# Exploring substitutions in a SepF minibinder

The target is the cell division protein SepF from a TACK group archaeon, possibly just one domain of it. Its binding site combines an exposed strand edge, a largely hydrophobic sheet surface and the neighbouring loops.

Target sequence: MPLRELSDLEEIKNEIKKGNVLILRVTPLASKSIEDVKRAVNELYEFAESISGDIARLGEERVVICPPNIRIWRENRQVSNKPLPTAA

Starting 79-residue minibinder: SSLEVTVRLSDGGPVLEAKNATEEAKEILREAFRRMRELVEKAETDEEKLEAVVEVINEVRKKLGGVIIYFKFEPLENQ

Modelled complex:
């Protein structure tokens, strides 16, 4: 699912509330405004935490956001160069 | 003792493993794995492969309620 605008976040949150895993491609929004990507990711992080879901970067262009009871596999090494759980 | 499912996608294709599965859950997971392999084989891009895995994960969750699913996609993990 491409993230094109900050207003897309409402639909994303609704899909997660329905119990669906989403993979977001942040490239469309990042090409317009890196600041808006940072805001979007921070807002999604807070949302995922509020529902006891999970969220992580998948490579440089994607974010995975999960409803409760779905965990993103985290091995011995973090994939991200920024070890912050709140990436925003 | 909750049912735990690990879904991993690598260059060799998808792998699905289950812990604490009943026989009924194993049948559901076997069908899910078969479908996941079919969708991933038809996929032309990494995005299509990811979407296929996510689609199957969403279906398994609906059928098996209360399952814990671990998700990993190795081709993109190390970027």
């Amino acid at each position: 699912m491409p993230l094109r605008e900050l207003s897309d976040l409402e639909e994303i949150k609704n899909e997660i509330k329905k119990g669906n895993v989403l993979i977001l491609r942040v490239t469309p929004l990042a090409s317009k405004s890196i600041e808006d990507v940072k805001r979007a990711v921070n807002e999604l992080y807070e949302f995922a935490e509020s529902i006891s879901g999970d969220i992580a970067r998948l490579g440089e262009e994607r974010v995975v956001i999960c409803p409760p009871n779905i965990r993103i596999w985290r091995e011995n090494r973090q994939v991200s160069n920024k070890p912050l759980p709140t990436a925003a | 003792s909750s049912l735990e499912v690990t879904v991993r996608l690598s260059d060799g294709g998808p792998v699905l493993e289950a812990k604490n599965a009943t026989e009924e859950a194993k049948e559901i997971l076997r069908e899910a794995f078969r479908r996941m392999r079919e969708l991933v084989e038809k996929a032309e891009t990494d995005e299509e492969k990811l979407e296929a895995v996510v689609e199957v994960i969403n279906e398994v969750r609906k059928k098996l309620g209360g399952v814990i699913i671990y998700f990993k996609f190795e081709p993109l993990e190390n970027q």

The binder's third strand pairs with the target backbone at N69, R71 and W73, while its second helix lies across target V21 and I23. All structures and outcomes here are computed, not measured. Each variant is built on and compared with the incumbent, the best design so far.

## E47D and R61H

Q: What follows from shortening two side chains on the binder's second helix?

A: Predicted binding is much stronger, and this variant becomes the incumbent. D47 keeps the salt bridge to target R62. H61 loses arginine's hydrogen bond to target P68 but adds packing against G19. Neither substitution can be credited alone.

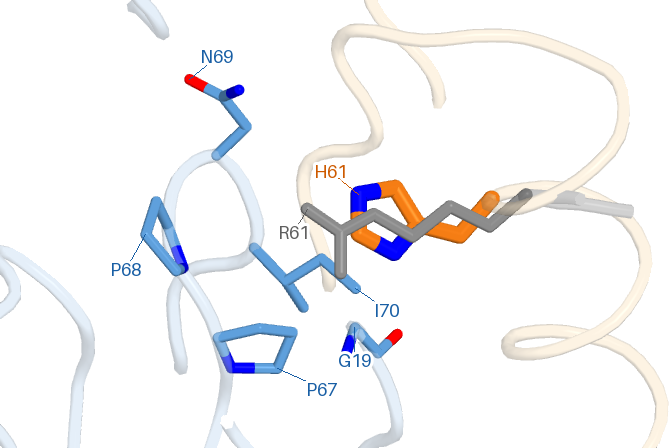
R61H beside target G19 and P67 to I70, with the old side chain gray, the new orange and the target blue. Each close-up shows one of several predicted models, with close polar atoms joined by dashes; the text goes by what most predictions agree on, which may be fewer bonds.

## N58H and F71Y

Q: How do histidine in the helix and tyrosine in the strand fare?

A: The modelled interaction gets much weaker, so both are dropped. No reliable pose emerges to explain why. Binder F71 sits against target V64 and I72, where a hydroxyl could be costly to bury.

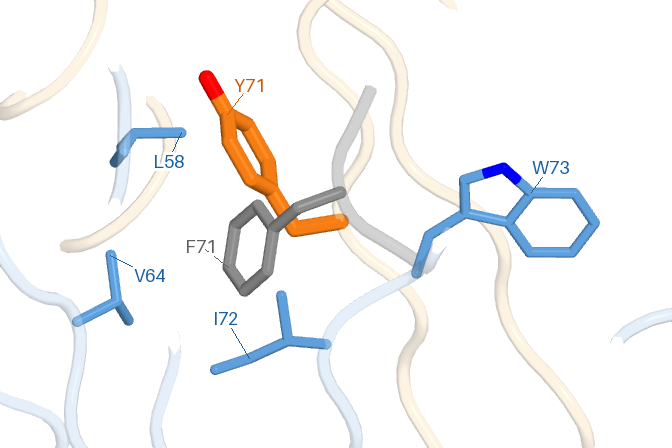
F71Y with target L58, V64, I72 and W73.

## Y70G

Q: What if this strand position loses its side chain?

A: Predicted binding is weaker, and the incumbent stays. Binder Y70 only grazes target R71, W73 and L84, but H61 also loses its hold on target G19. Glycine's flexibility may loosen the strand.

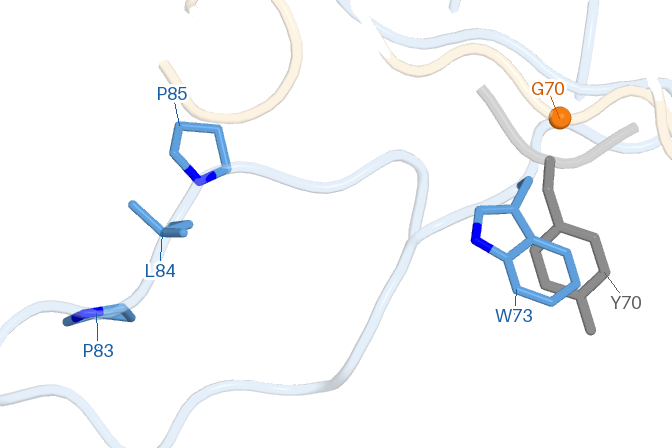
Y70G with target W73 and P83 to P85.

## N58S

Q: Does a smaller polar residue in mid-helix matter?

A: Predicted binding is essentially unchanged, and N58 stays. Serine keeps the hydrogen bond to the target V21 backbone but no longer packs against that residue. New contacts, including binder K62 with target N20, may compensate.

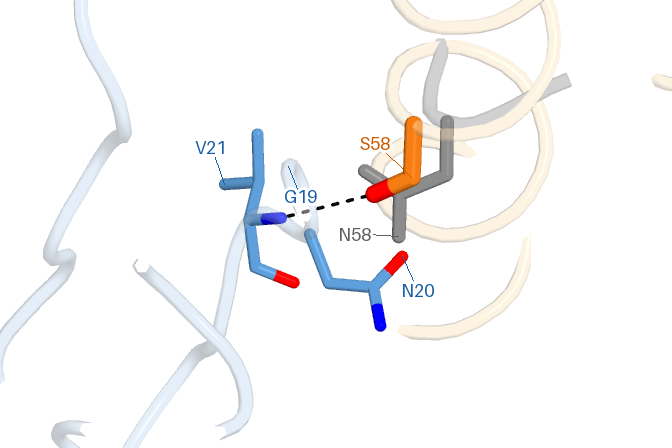
N58S with target G19, N20 and V21.

## E4N and Y70H

Q: What comes of changing the first and third strands together?

A: The pair is predicted to destabilize the complex and is discarded. Binder position 4 loses a faint contact with target L84, while H70 settles against target R71 and leaves W73. These small changes offer no clear explanation.

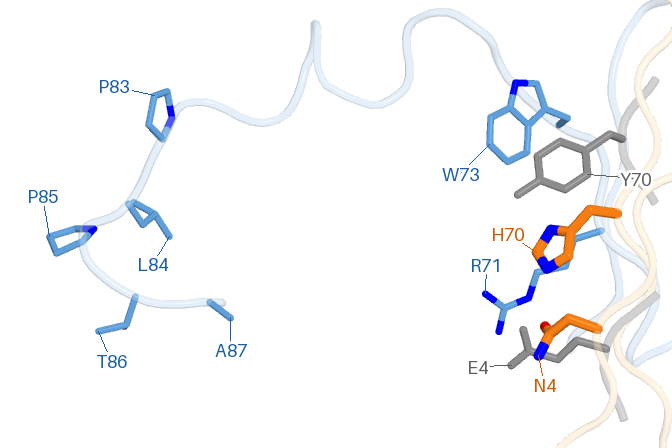
Y70H and E4N with target R71, W73 and P83 to A87.

## N58H

Q: How does this histidine behave alone?

A: The modelled interaction gets weaker, so N58 remains. Histidine preserves the contacts with target N20 and V21, but the binder shifts and its L50 leaves target R62, perhaps to accommodate the ring. The larger loss earlier suggests that F71Y added its own penalty.

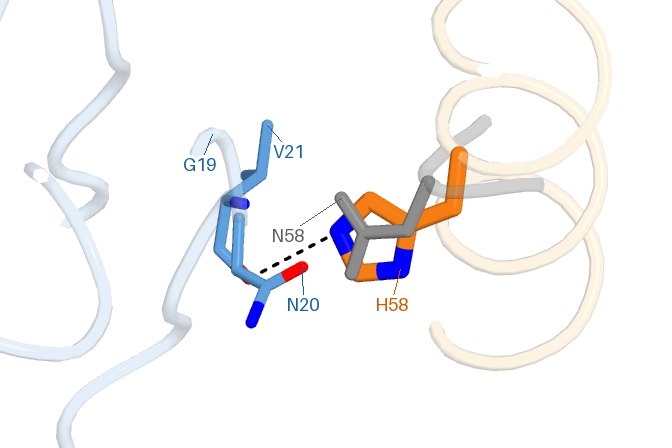
N58H with target G19, N20 and V21.

## V54W and H61Y

Q: What do two large aromatics on the helix do?

A: Predicted binding is weaker, and neither is kept. W54 reaches beyond target V21 and I23 to V64, C66, I70 and I72, and Y61 hydrogen-bonds to target P68 instead of G19. However, the binder moves, and its L50 loses target I23 and R62. Extra bulk may disrupt the existing fit.

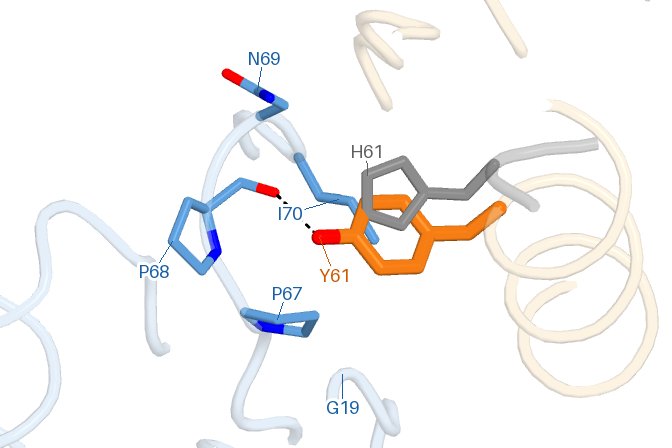
H61Y with target G19 and P67 to I70.

## N58Q and Y70E

Q: How about a longer amide in the helix and an acid in the strand?

A: The modelled interaction gets far weaker, and the incumbent stands. Q58 retains asparagine's contacts, and E70 gains a salt bridge to target R71. Yet the pose shifts, breaking binder H61's hydrogen bond to target G19 and binder I69's packing against target I70. Either substitution could be responsible.

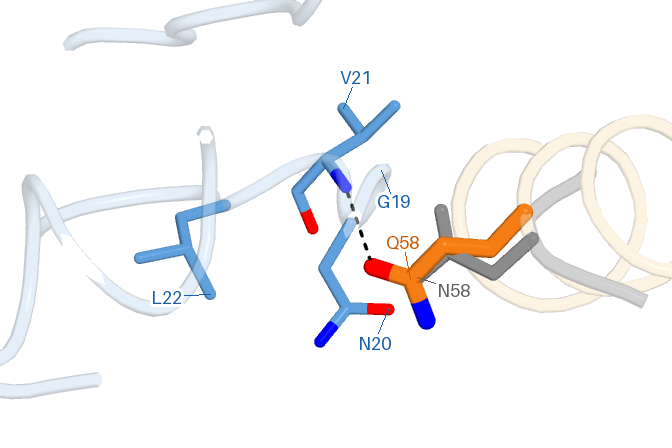
N58Q with target G19 to L22.

## F71L

Q: What happens when leucine replaces this strand's phenylalanine?

A: The substitution is predicted to stabilize the complex greatly, giving a new incumbent. L71 trades target V64 and I72 for V21 and I70, and forms backbone hydrogen bonds with target R71 and W73. In the adjusted pose, binder F73 reaches target V64 and binder E51 bonds to target M1. The smaller hydrophobe probably lets the strands pair more snugly.

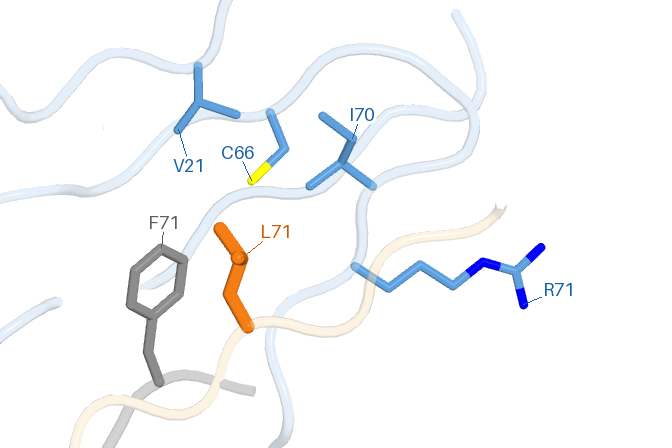
F71L with target V21, C66, I70 and R71, the old binder overlaid on the new pose.

## D47E and H61T

Q: What if helix position 47 regains glutamate while 61 becomes threonine?

A: Predicted binding is much weaker, so D47 and H61 stay. Either acid pairs with target R62, but T61 merely brushes target G19 and I70, losing histidine's packing and hydrogen bond. That points to threonine, although this variant does not isolate it.

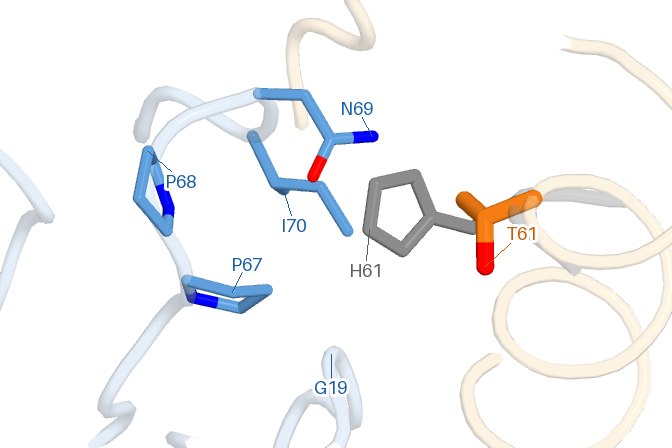
H61T with target G19 and P67 to I70.

## F73W

Q: How does a bigger ring late in the third strand fare?

A: The modelled interaction gets weaker, and F73 is retained. Tryptophan keeps target L58 but loses V64, and binder L71 parts from target V21. The indole may be too large to seat well.

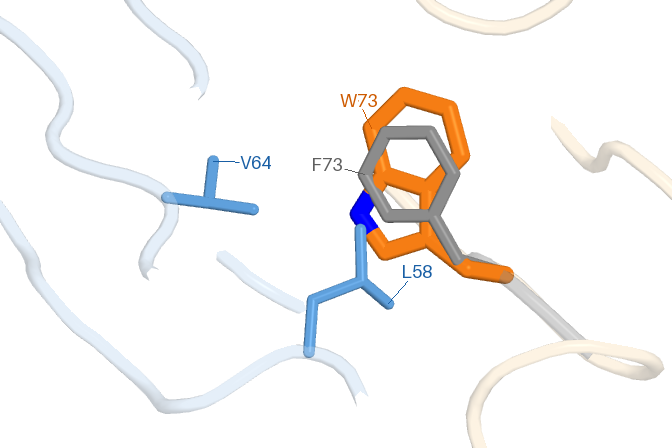
F73W with target L58 and V64, the old binder overlaid on the new pose.

## I57V and Y70E

Q: What does the strand glutamate do alongside a trimmed helix residue?

A: Predicted binding is stronger, and both substitutions enter the incumbent. V57, like isoleucine, only skims target V21 and I70. E70 keeps tyrosine's packing against target R71, adding a salt bridge there and contact with target W73, though binder F73 loses target V64. Glutamate plausibly contributes, but its earlier showing with N58Q suggests that context matters.

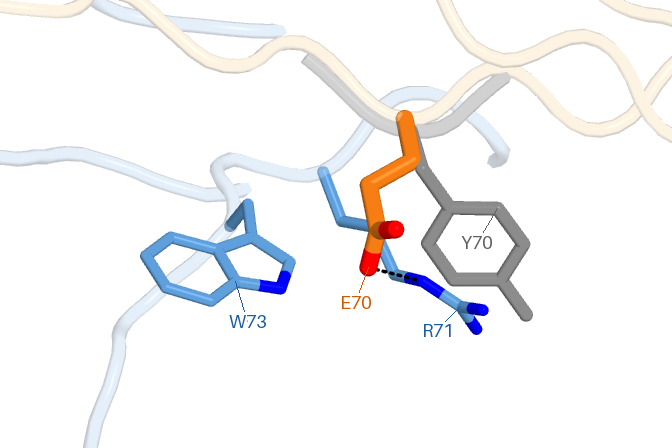
Y70E with target R71 and W73.

## E70I

Q: What if that strand acid becomes hydrophobic?

A: The modelled interaction holds steady, and E70 stays. Isoleucine gives up target R71 but still rests against W73. The salt bridge thus seems dispensable, perhaps offset by isoleucine's preference for strands.

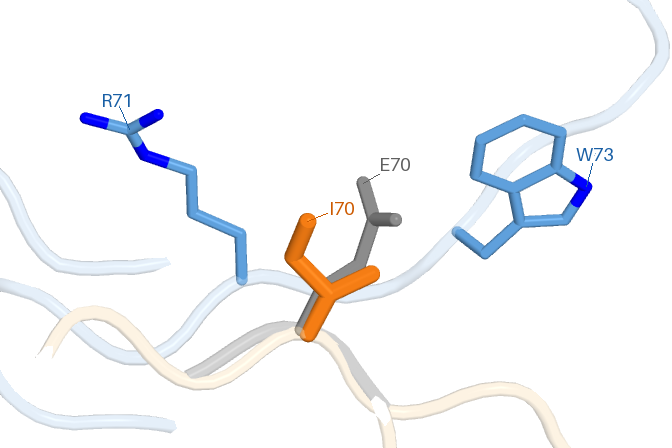
E70I with target R71 and W73.

## E51Y

Q: How does tyrosine compare with glutamate at this helix position?

A: Predicted binding is about the same, so E51 remains. A hydrogen bond to the target M1 backbone gives way to packing against target I23, apparently an even trade.

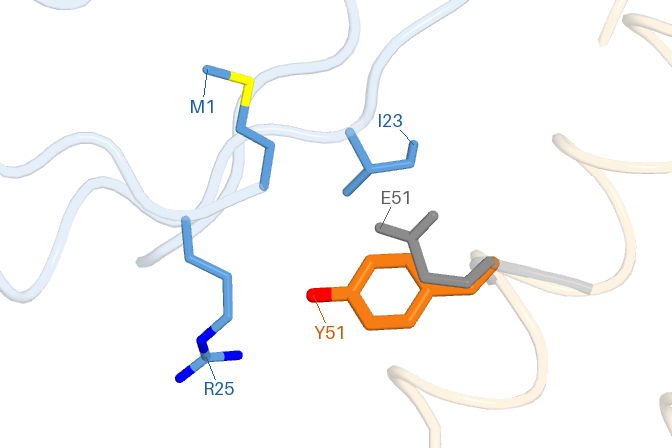
E51Y with target M1, I23 and R25.

## K62R and I68R

Q: What do arginines in the helix and strand bring?

A: The complex's predicted stability hardly moves, and neither is adopted. Binder R62 grazes target N20, where lysine had no lasting contact. Binder R68 replaces light contacts with a positive charge near target R71, a possible repulsion with no evident net cost.

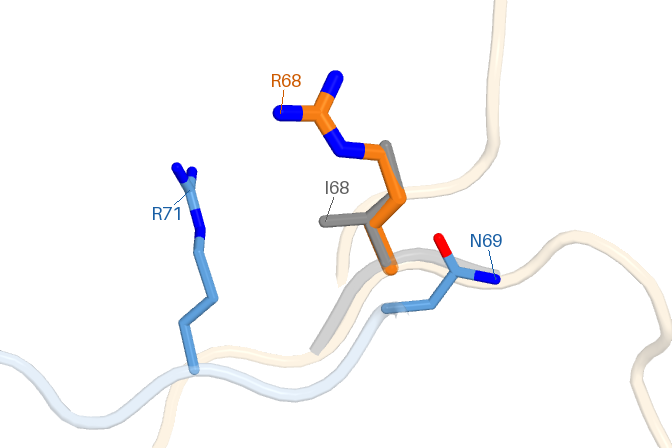
I68R with target N69 and R71.

## V54E and V67F

Q: What results from an acid in the helix and an aromatic in the following loop?

A: The pair is predicted to destabilize the complex severely and is dropped. E54 hydrogen-bonds to the target I23 backbone and touches L22, but abandons valine's packing against V21 and I23. F67, like valine, scarcely meets target N69. Placing a charge on a hydrophobic surface is the likelier cause, though it is not tested alone.

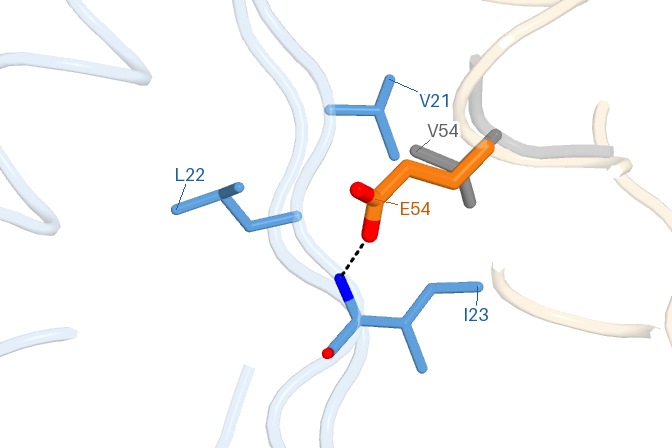
V54E with target V21, L22 and I23.

## The resulting design

The best design carries E47D, I57V, R61H, Y70E and F71L. Its predicted binding is much stronger than the starting design's, and its interface is modelled with confidence.

Final sequence: SSLEVTVRLSDGGPVLEAKNATEEAKEILREAFRRMRELVEKAETDDEKLEAVVEVVNEVHKKLGGVIIELKFEPLENQ

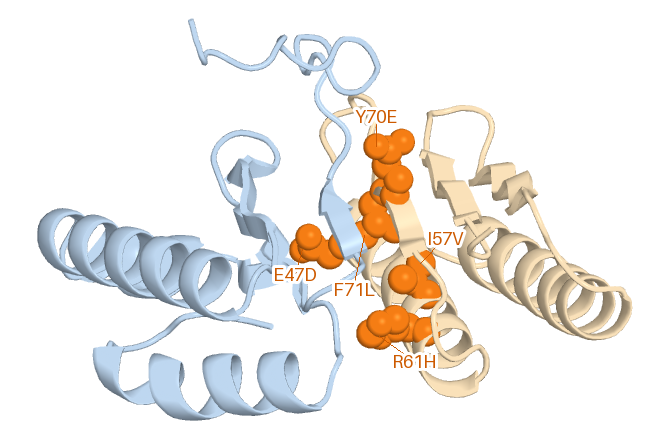
The final complex, with the target pale blue, the binder pale orange and the substituted side chains as orange spheres.

## What SepF wants from a binder

The predictions favor a binder strand whose positions 69 and 71 pair with the backbone of target N69, R71 and W73. Leucine suits binder position 71 and phenylalanine suits 73. At 70, glutamate and isoleucine serve about equally, both resting against target W73.

On the helix, they favor hydrophobic L50 and V54 over the patch formed by target V21, I23 and L58. Around these sit an acid at 47 for target R62, a small polar residue at 58 for the target V21 backbone, and histidine at 61 for target G19 and I70. Binder positions 51, 62 and 68 appear more tolerant.

The predictions argue against glycine at binder position 70, histidine at 58 and tryptophan at 73. Paired substitutions also caution, less certainly, against charge or bulk at 54, threonine at 61 and tyrosine at 71.